# Designing a minibinder against MoaC

The target is bacterial cyclic pyranopterin monophosphate synthase, MoaC.

Target sequence: MVDVGAKAATRRAAIAEGRVRIQAAKRTGELIPLCHPLPLDLVEVDADLDPALPGVRITATARTEGKTGVEMEALTAVAAACLTVYDMVKSADRAMRIEAIRLLYKSGGRSGEYHAAPAAD

Starting binder: DDDDDDTVTIEITITTPDGEKRLRSRAPRNSTSSVRALARELFGVDDEDASFDSPIGLIVALLALIFRAVLKTGALFSPFLKIRIRIRFR

The predicted pose of the binder on its target:
């Protein structure tokens, strides 16, 4: 492998998760985070109802090729999706909490891969 | 080819205990009309004016439309509802 003088773009990915825990008696917030336009190859959001939580489990994945990682893009996607779920369900349960937003995984760049430890909750 | 570079692939999968709906569509990167048409075709939902100029904004708009459609059908109470929205730019 000979890649000389290459501060070139690398393939980068990140995955984040968040939870919307449904509870009683709390105020609704607001709203819509703003994001800069991003040169992404892919963005994906999974929203799963989880009766054991109880609530909605959200995961987001972002991928690109570039010099900057996409951890913030994945985290922002999770946060925005959590707010979206909250806004859609708030008439039924104002006590919902958005919680446990964290980075699960990233790859690319000089620091390589990061894998979050299993959650202790 | 420059024109084609402004399209994205949108993949939506909605899973309930009774089955799965999948949709794959190509749309201009910034066209809200394609998102509205998709929501209307799949879920019978009236569109709202959604302005977005970012990948995350598009995800938010699609998620909101899907949840609104689910609420109208009464399927929100399914304990196994799973929604995946994937937008591929290249």
């Amino acid at each position: 492998m000979v890649d000389v003088g290459a501060k070139a773009a690398t393939r980068r990915a990140a995955i984040a998760e968040g939870r919307v825990r449904i509870q009683a008696a709390k105020r609704t917030g607001e709203l819509i985070p703003l994001c800069h336009p991003l040169p992404l190859d892919l963005v994906e959001v999974d929203a799963d109802l989880d009766p054991a939580l109880p609530g909605v489990r959200i995961t987001a994945t972002a991928r690109t090729e570039g010099k900057t990682g996409v951890e913030m893009e994945a985290l922002t996607a999770v946060a925005a999706a959590c707010l979206t779920v909250y806004d859609m369900v708030k008439s039924a349960d104002r006590a919902m909490r958005i919680e446990a937003i964290r980075l699960l995984y990233k790859s690319g760049g000089r620091s390589g891969e990061y894998h979050a430890a299993p959650a202790a909750d | 080819d420059d024109d084609d570079d402004d399209t994205v692939t949108i993949e939506i999968t909605i899973t309930t205990p009774d089955g799965e709906k999948r949709l794959r569509s190509r749309a201009p990167r910034n066209s809200t009309s394609s998102v509205r048409a998709l929501a209307r075709e799949l879920f019978g939902v009236d569109d709202e004016d959604a302005s977005f100029d970012s990948p995350i904004g598009l995800i938010v708009a699609l998620l909101a439309l899907i949840f609104r459609a689910v609420l109208k059908t009464g399927a929100l109470f399914s304990p196994f509802l799973k929604i995946r929205i994937r937008i591929r730019f290249r």

All structures and binding changes here are computed predictions, not laboratory measurements.

## 1. p.Leu81Phe and p.Arg84Tyr

Q: On the binder's third strand, Leu81 packs against target Leu49 and hydrogen-bonds to its backbone, while Arg84 forms salt bridges with target Glu44 and Asp46. Do p.Leu81Phe and p.Arg84Tyr damage binding?

A: They do; predicted binding suffers badly, and the starting design stays. The mutant has no reliable placement on the target. Lost charge pairing may contribute, but neither substitution can be blamed alone.

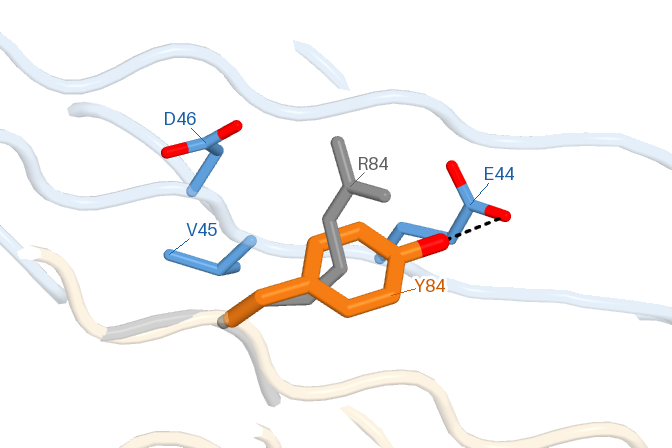
p.Arg84Tyr near target Glu44, Val45 and Asp46, with the old side chain gray, the new one orange and target residues blue. The close-ups each come from a single predicted structure, whose polar contacts are dashed; the text goes by what most predictions agree on, which may be fewer bonds.

## 2. p.Leu81Ile and p.Ile83Leu

Q: Binder Leu81 and Ile83 make backbone hydrogen bonds with target Leu49 and Ala47, respectively. How would you characterise the outcome of p.Leu81Ile with p.Ile83Leu?

A: Predicted binding is impaired, so neither is kept. Both hydrogen bonds survive, and binder Ser54 even gains contact with target Cys35. The contacts do not explain the loss.

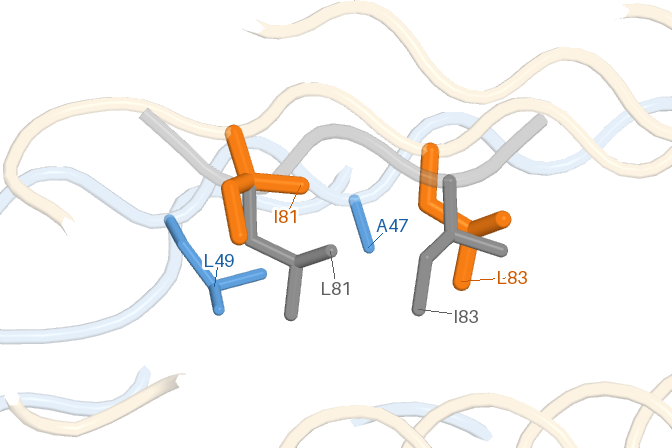
p.Leu81Ile and p.Ile83Leu beside target Ala47 and Leu49.

## 3. p.Arg84His and p.Arg90Thr

Q: Binder Arg84 pairs with target Glu44 and Asp46, and the binder's terminal Arg90 with target Asp41. Do p.Arg84His and p.Arg90Thr weaken or strengthen the association?

A: They weaken it in the prediction and are dropped. His84 still touches both target acids and hydrogen-bonds to Asp46, but forms no salt bridge; Thr90 makes no lasting contact. Mostly uncharged histidine probably suits this acidic strand less well than arginine.

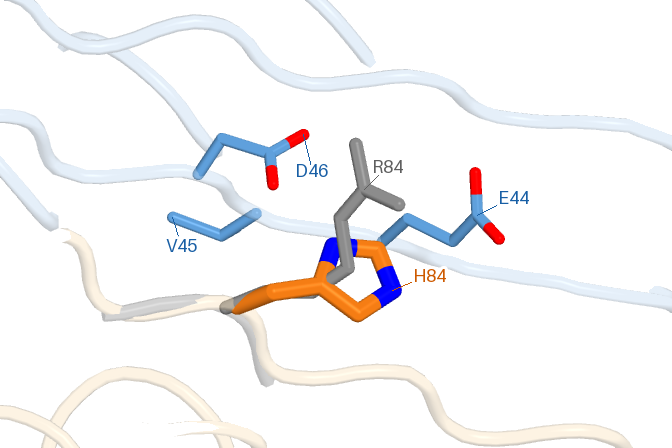
p.Arg84His opposite target Glu44, Val45 and Asp46.

## 4. p.Ile83Ser and p.Phe89Arg

Q: Binder Ile83 bonds to the backbone of target Ala47. Phe89, in the binder's tail, lies along target Leu40 through Val43 and bonds to the Asp41 backbone. True or false: p.Ile83Ser with p.Phe89Arg strengthens binding?

A: False; predicted binding gets much weaker, and the pair is discarded. No dependable complex emerges. Making both hydrophobic side chains polar may disturb the binder's fold, its interface or both.

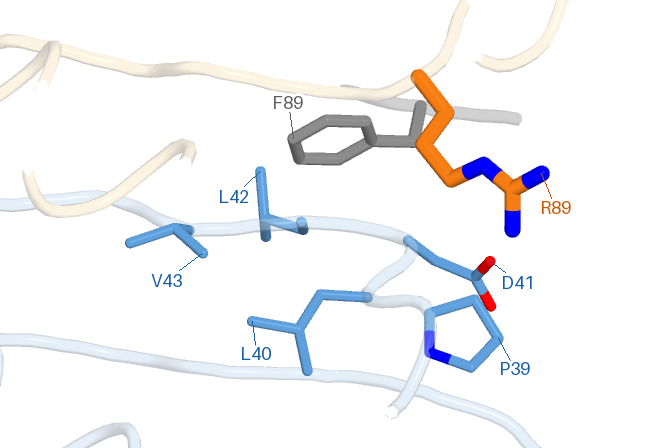
p.Phe89Arg alongside target Pro39 through Val43.

## 5. p.Leu63Arg and p.Arg90Gln

Q: Leu63, on the binder's third helix, rests against target Ala81 and Thr84, while binder Arg90 pairs with target Asp41. Do p.Leu63Arg and p.Arg90Gln damage binding?

A: They do; modelled binding falls sharply, so the starting design stands. The mutant's bound position is uncertain. A likely cause is forcing a long, charged side chain into a largely nonpolar contact between helices.

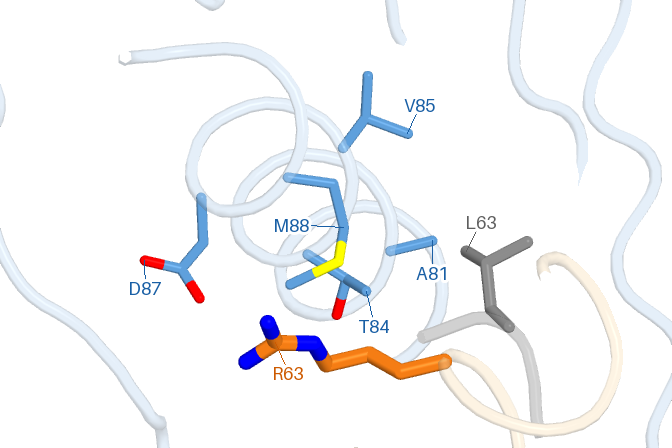
p.Leu63Arg, with the mutant laid onto the earlier design's pose, near target Ala81, Thr84, Val85, Asp87 and Met88.

## 6. p.Arg88Val and p.Arg90Asn

Q: Binder Arg88, on the third strand, only grazes target Asp41 and Leu42, whereas Arg90 forms a salt bridge with that aspartate. What is the binding outcome of p.Arg88Val with p.Arg90Asn?

A: Predicted binding is about unchanged, and neither is adopted. Val88 remains peripheral, and Asn90 loses the salt bridge. That bridge therefore looks dispensable, which points to position 84 as the likelier problem in mutant 3.

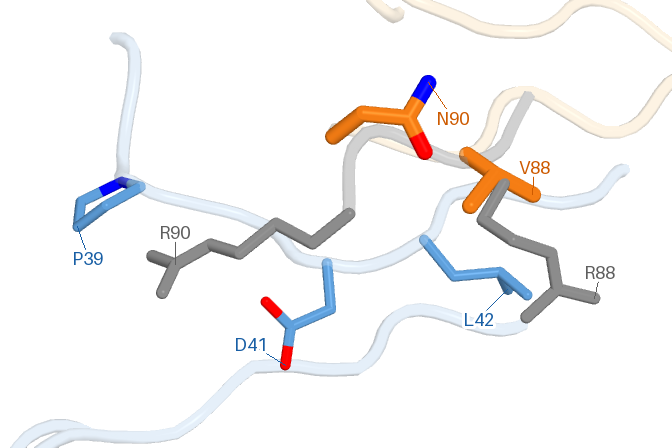
p.Arg88Val and p.Arg90Asn near target Pro39, Asp41 and Leu42.

## 7. p.Leu63Asp and p.Arg84Val

Q: Binder Leu63 meets target Ala81 and Thr84, and binder Arg84 bridges target Glu44 and Asp46. Do p.Leu63Asp and p.Arg84Val weaken or strengthen the association?

A: They greatly weaken the predicted association and are rejected. No trustworthy arrangement is found. Both charges at position 63 now accompany large losses, suggesting a need for a hydrophobic residue, although this mutant also gives up Arg84.

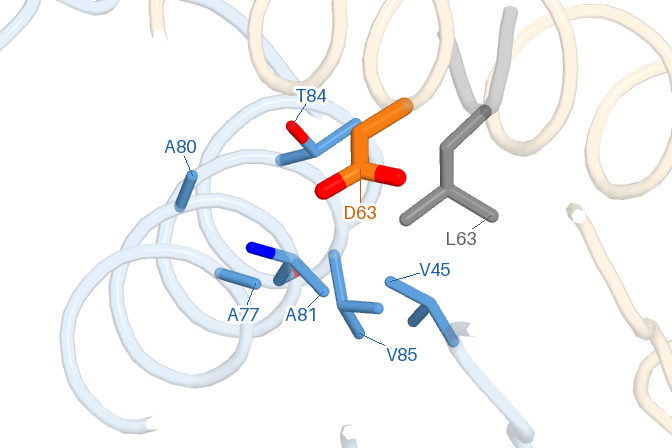
p.Leu63Asp among target Val45, Ala77, Ala80, Ala81, Thr84 and Val85.

## 8. p.Leu71Ala and p.Leu76Val

Q: Binder Leu71, on the third helix, brushes target Met88, and Leu76 in the following loop brushes target Leu49. True or false: p.Leu71Ala with p.Leu76Val strengthens binding?

A: False; computed binding is essentially unchanged, and both leucines stay. Ala71 has no persistent contact, Val76 still skims target Leu49, and binder Ser54 picks up target Cys35. Trimming such marginal contacts apparently costs little.

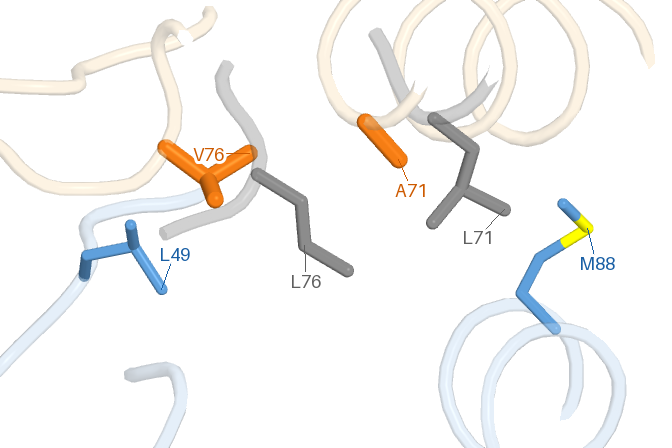
p.Leu76Val and p.Leu71Ala with target Leu49 and Met88.

## 9. p.Leu81Arg and p.Phe89His

Q: Binder Leu81 lies against target Leu49, and binder Phe89 against target Leu40 through Val43. Do p.Leu81Arg and p.Phe89His damage binding?

A: They don't; predicted binding is stable, though neither is carried forward. Both keep their backbone hydrogen bonds, but Arg81 loses its packing and His89 packs only against target Asp41. Binder Pro55 shifts from target Leu40 to Val43, while binder Ser54 and Lys82 gain target Pro37 and Asp46, respectively. Backbone pairing may matter more here than side-chain packing, or the new contacts may compensate.

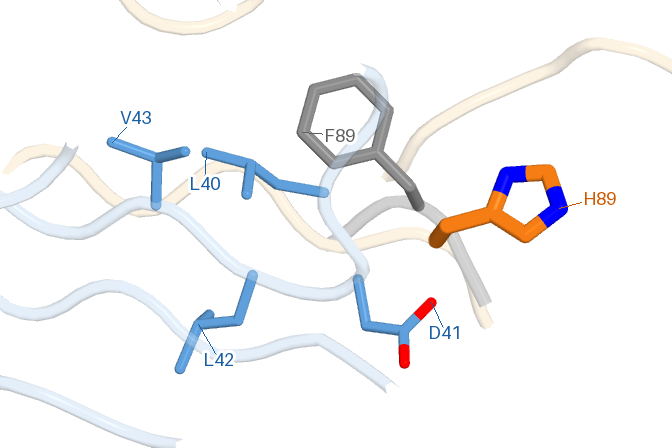
p.Phe89His beside target Leu40 through Val43.

## 10. p.Ile56Ala and p.Ile83Ala

Q: Ile56, early in the binder's third helix, nestles against target Cys35, Thr76 and Ala77; binder Ile83 pairs with target Ala47. How would you characterise the outcome of p.Ile56Ala with p.Ile83Ala?

A: Modelled binding is impaired, so both isoleucines remain. Ala56 touches target Ile32 instead of the former partners, while Ala83 keeps the backbone bond. Alanine is probably too small to replace Ile56, though lost bulk at 83 may also matter.

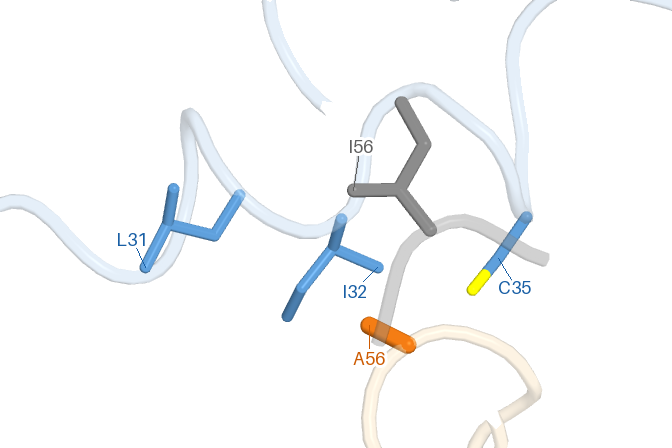
p.Ile56Ala, with the old binder laid onto the new pose, near target Leu31, Ile32 and Cys35.

## 11. p.Pro55Ser and p.Ile85Val

Q: Binder Pro55, at the head of the third helix, contacts target Leu40; binder Ile85 makes a strand-to-strand hydrogen bond with target Val45. Do p.Pro55Ser and p.Ile85Val weaken or strengthen the association?

A: They are predicted to weaken it and are set aside. Ser55 only skims target Leu40 and Val43, and Val85 keeps its backbone bond. Binder Leu63 trades target Thr84 for Val45, hinting that the helix settles less favorably.

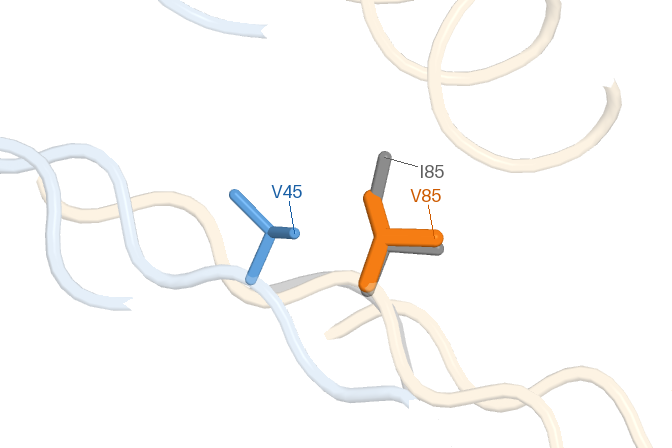
p.Ile85Val opposite target Val45.

## 12. p.Pro55Ala and p.Leu76Ala

Q: Binder Pro55 rests on target Leu40, and binder Leu76 lightly touches target Leu49. True or false: p.Pro55Ala with p.Leu76Ala strengthens binding?

A: False; predicted binding is much the same, and the start remains the best design so far. Ala55 just reaches target Val43, and Ala76 has no regular partner. Proline seems unnecessary, so mutant 11 may reflect serine specifically or the smaller residue at 85.

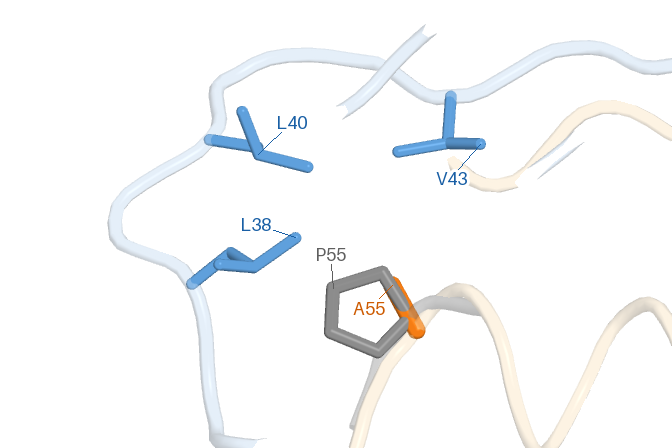
p.Pro55Ala near target Leu38, Leu40 and Val43.

## 13. p.Ile83Phe and p.Phe89Met

Q: Binder Ile83 meets target Ala47 through its backbone, while binder Phe89 covers target Leu40 through Val43. Do p.Ile83Phe and p.Phe89Met damage binding?

A: They don't; computed binding holds steady, but neither is kept. Both backbone bonds persist, and Phe83 adds packing against target Ala47 and Leu49. Met89 gives up only target Val43, which binder Pro55 now touches. Both positions appear to tolerate other large hydrophobic residues.

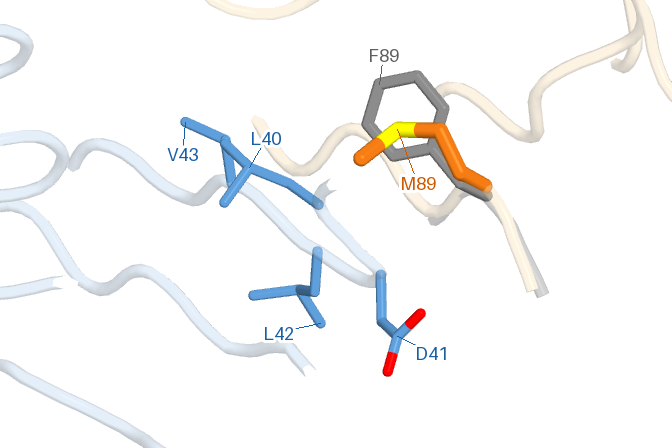
p.Phe89Met along target Leu40 through Val43.

## 14. p.Ala61Tyr and p.Ala64Arg

Q: On the binder's third helix, Ala61 has no consistent target contact, and Ala64 scarcely reaches target Thr84 and Met88. What is the binding outcome of p.Ala61Tyr with p.Ala64Arg?

A: Predicted binding improves, making this the best design so far. Arg64 packs against target Thr84 and Met88 and forms a salt bridge with target Asp87; Tyr61 still lacks a steady partner. Arginine plausibly helps by laying its long stem across the target helix and bringing its charge to the acid, though neither substitution is tested alone.

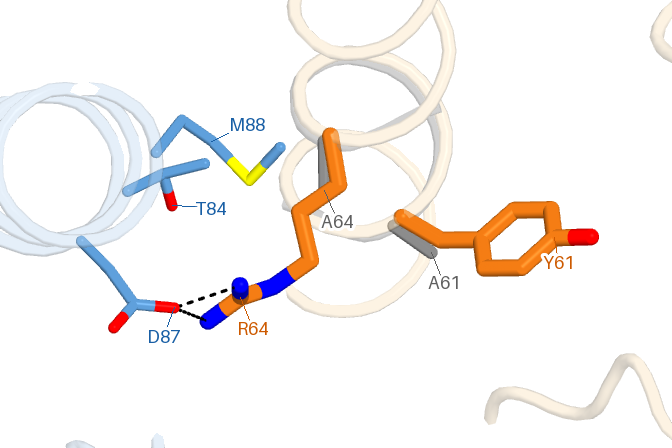
p.Ala64Arg and p.Ala61Tyr with target Thr84, Asp87 and Met88.

## 15. p.Leu81Trp and p.Arg88Thr

Q: In the binder now carrying Tyr61 and Arg64, Leu81 contacts target Leu49, and Arg88 grazes target Asp41 and Leu42. Do p.Leu81Trp and p.Arg88Thr weaken or strengthen the association?

A: They do neither in the prediction, and the pair is not retained. Trp81 keeps the backbone bond and spreads over target Ala47, Asp48, Leu49 and Val56, while Thr88 stays marginal. Broader contact evidently does not guarantee a gain.

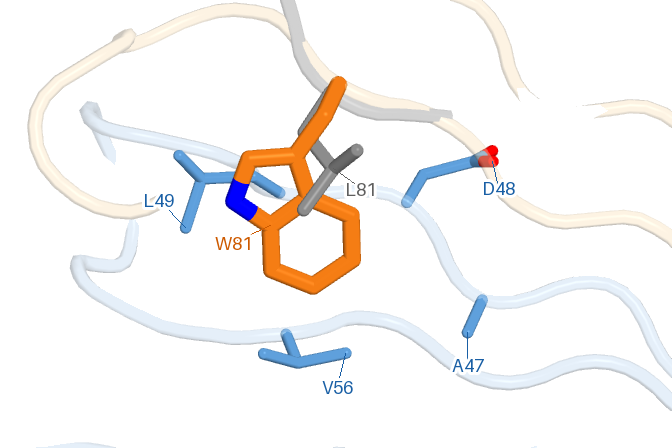
p.Leu81Trp against target Ala47, Asp48, Leu49 and Val56.

## 16. p.Pro79Ala and p.Leu81Trp

Q: In the best design so far, binder loop residue Pro79 lightly touches target Leu49 and Pro51, and binder Leu81 packs and pairs with target Leu49. True or false: p.Pro79Ala with p.Leu81Trp strengthens binding?

A: True; predicted binding improves, and both are kept. Ala79 and Trp81 retain their predecessors' contacts. Elsewhere, binder Phe67 gains target Leu49 and Val56, binder Val70 gains target Leu49, and binder Pro55 loses target Leu40. Since tryptophan brings no gain in mutant 15, removing proline may let the loop and helix settle closer, with or without its help.

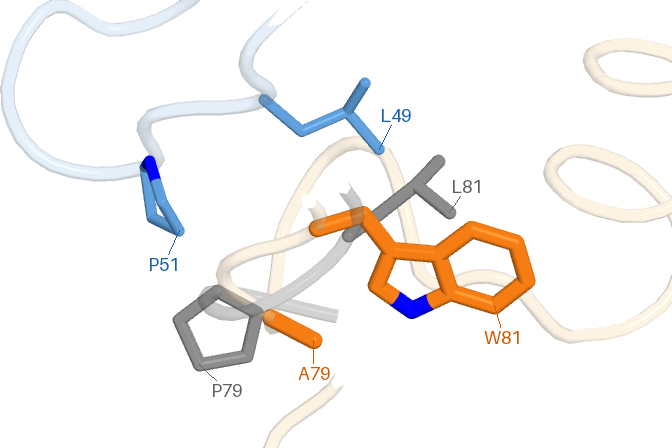
p.Leu81Trp and p.Pro79Ala near target Leu49 and Pro51.

## What MoaC wants from a binder

Mutant 16 is the overall best, predicted to bind far better than the start. It carries p.Ala61Tyr, p.Ala64Arg, p.Pro79Ala and p.Leu81Trp.

Final binder: DDDDDDTVTIEITITTPDGEKRLRSRAPRNSTSSVRALARELFGVDDEDASFDSPIGLIVYLLRLIFRAVLKTGALFSAFWKIRIRIRFR

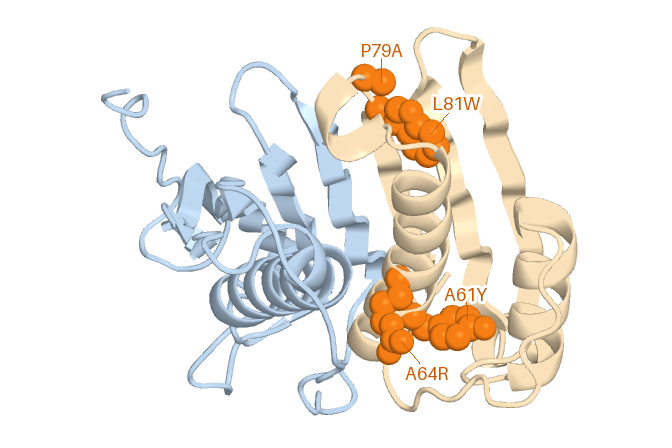
The whole final complex, with the target pale blue, the binder pale orange and side chains that differ from the start as orange spheres.

The predictions favor a binder that pairs a strand with the target and lays a helix alongside. Binder positions 81, 83, 85, 87 and 89 supply backbone hydrogen bonds along target Asp41 through Leu49. Large hydrophobic residues appear preferable at 83, while 81 and 89 accept varied side chains, depending on the accompanying substitution. Binder Arg84 and Arg86 complement the acidic patch of target Glu44 and Asp46; charge at binder 88 and 90 seems optional.

On the binder's helix, the favored design keeps hydrophobic Ile56, Ile59, Val60, Leu63 and Phe67. Arg64, introduced with Tyr61, adds packing against target Thr84 and Met88, although its salt bridge is not among the final contacts. Ala79 and Trp81 are likewise supported as a pair.

The predictions argue against charge at binder 63, small residues at 56 and 83, and loss of the positive charge at 84, though each warning rests on substitutions made in pairs.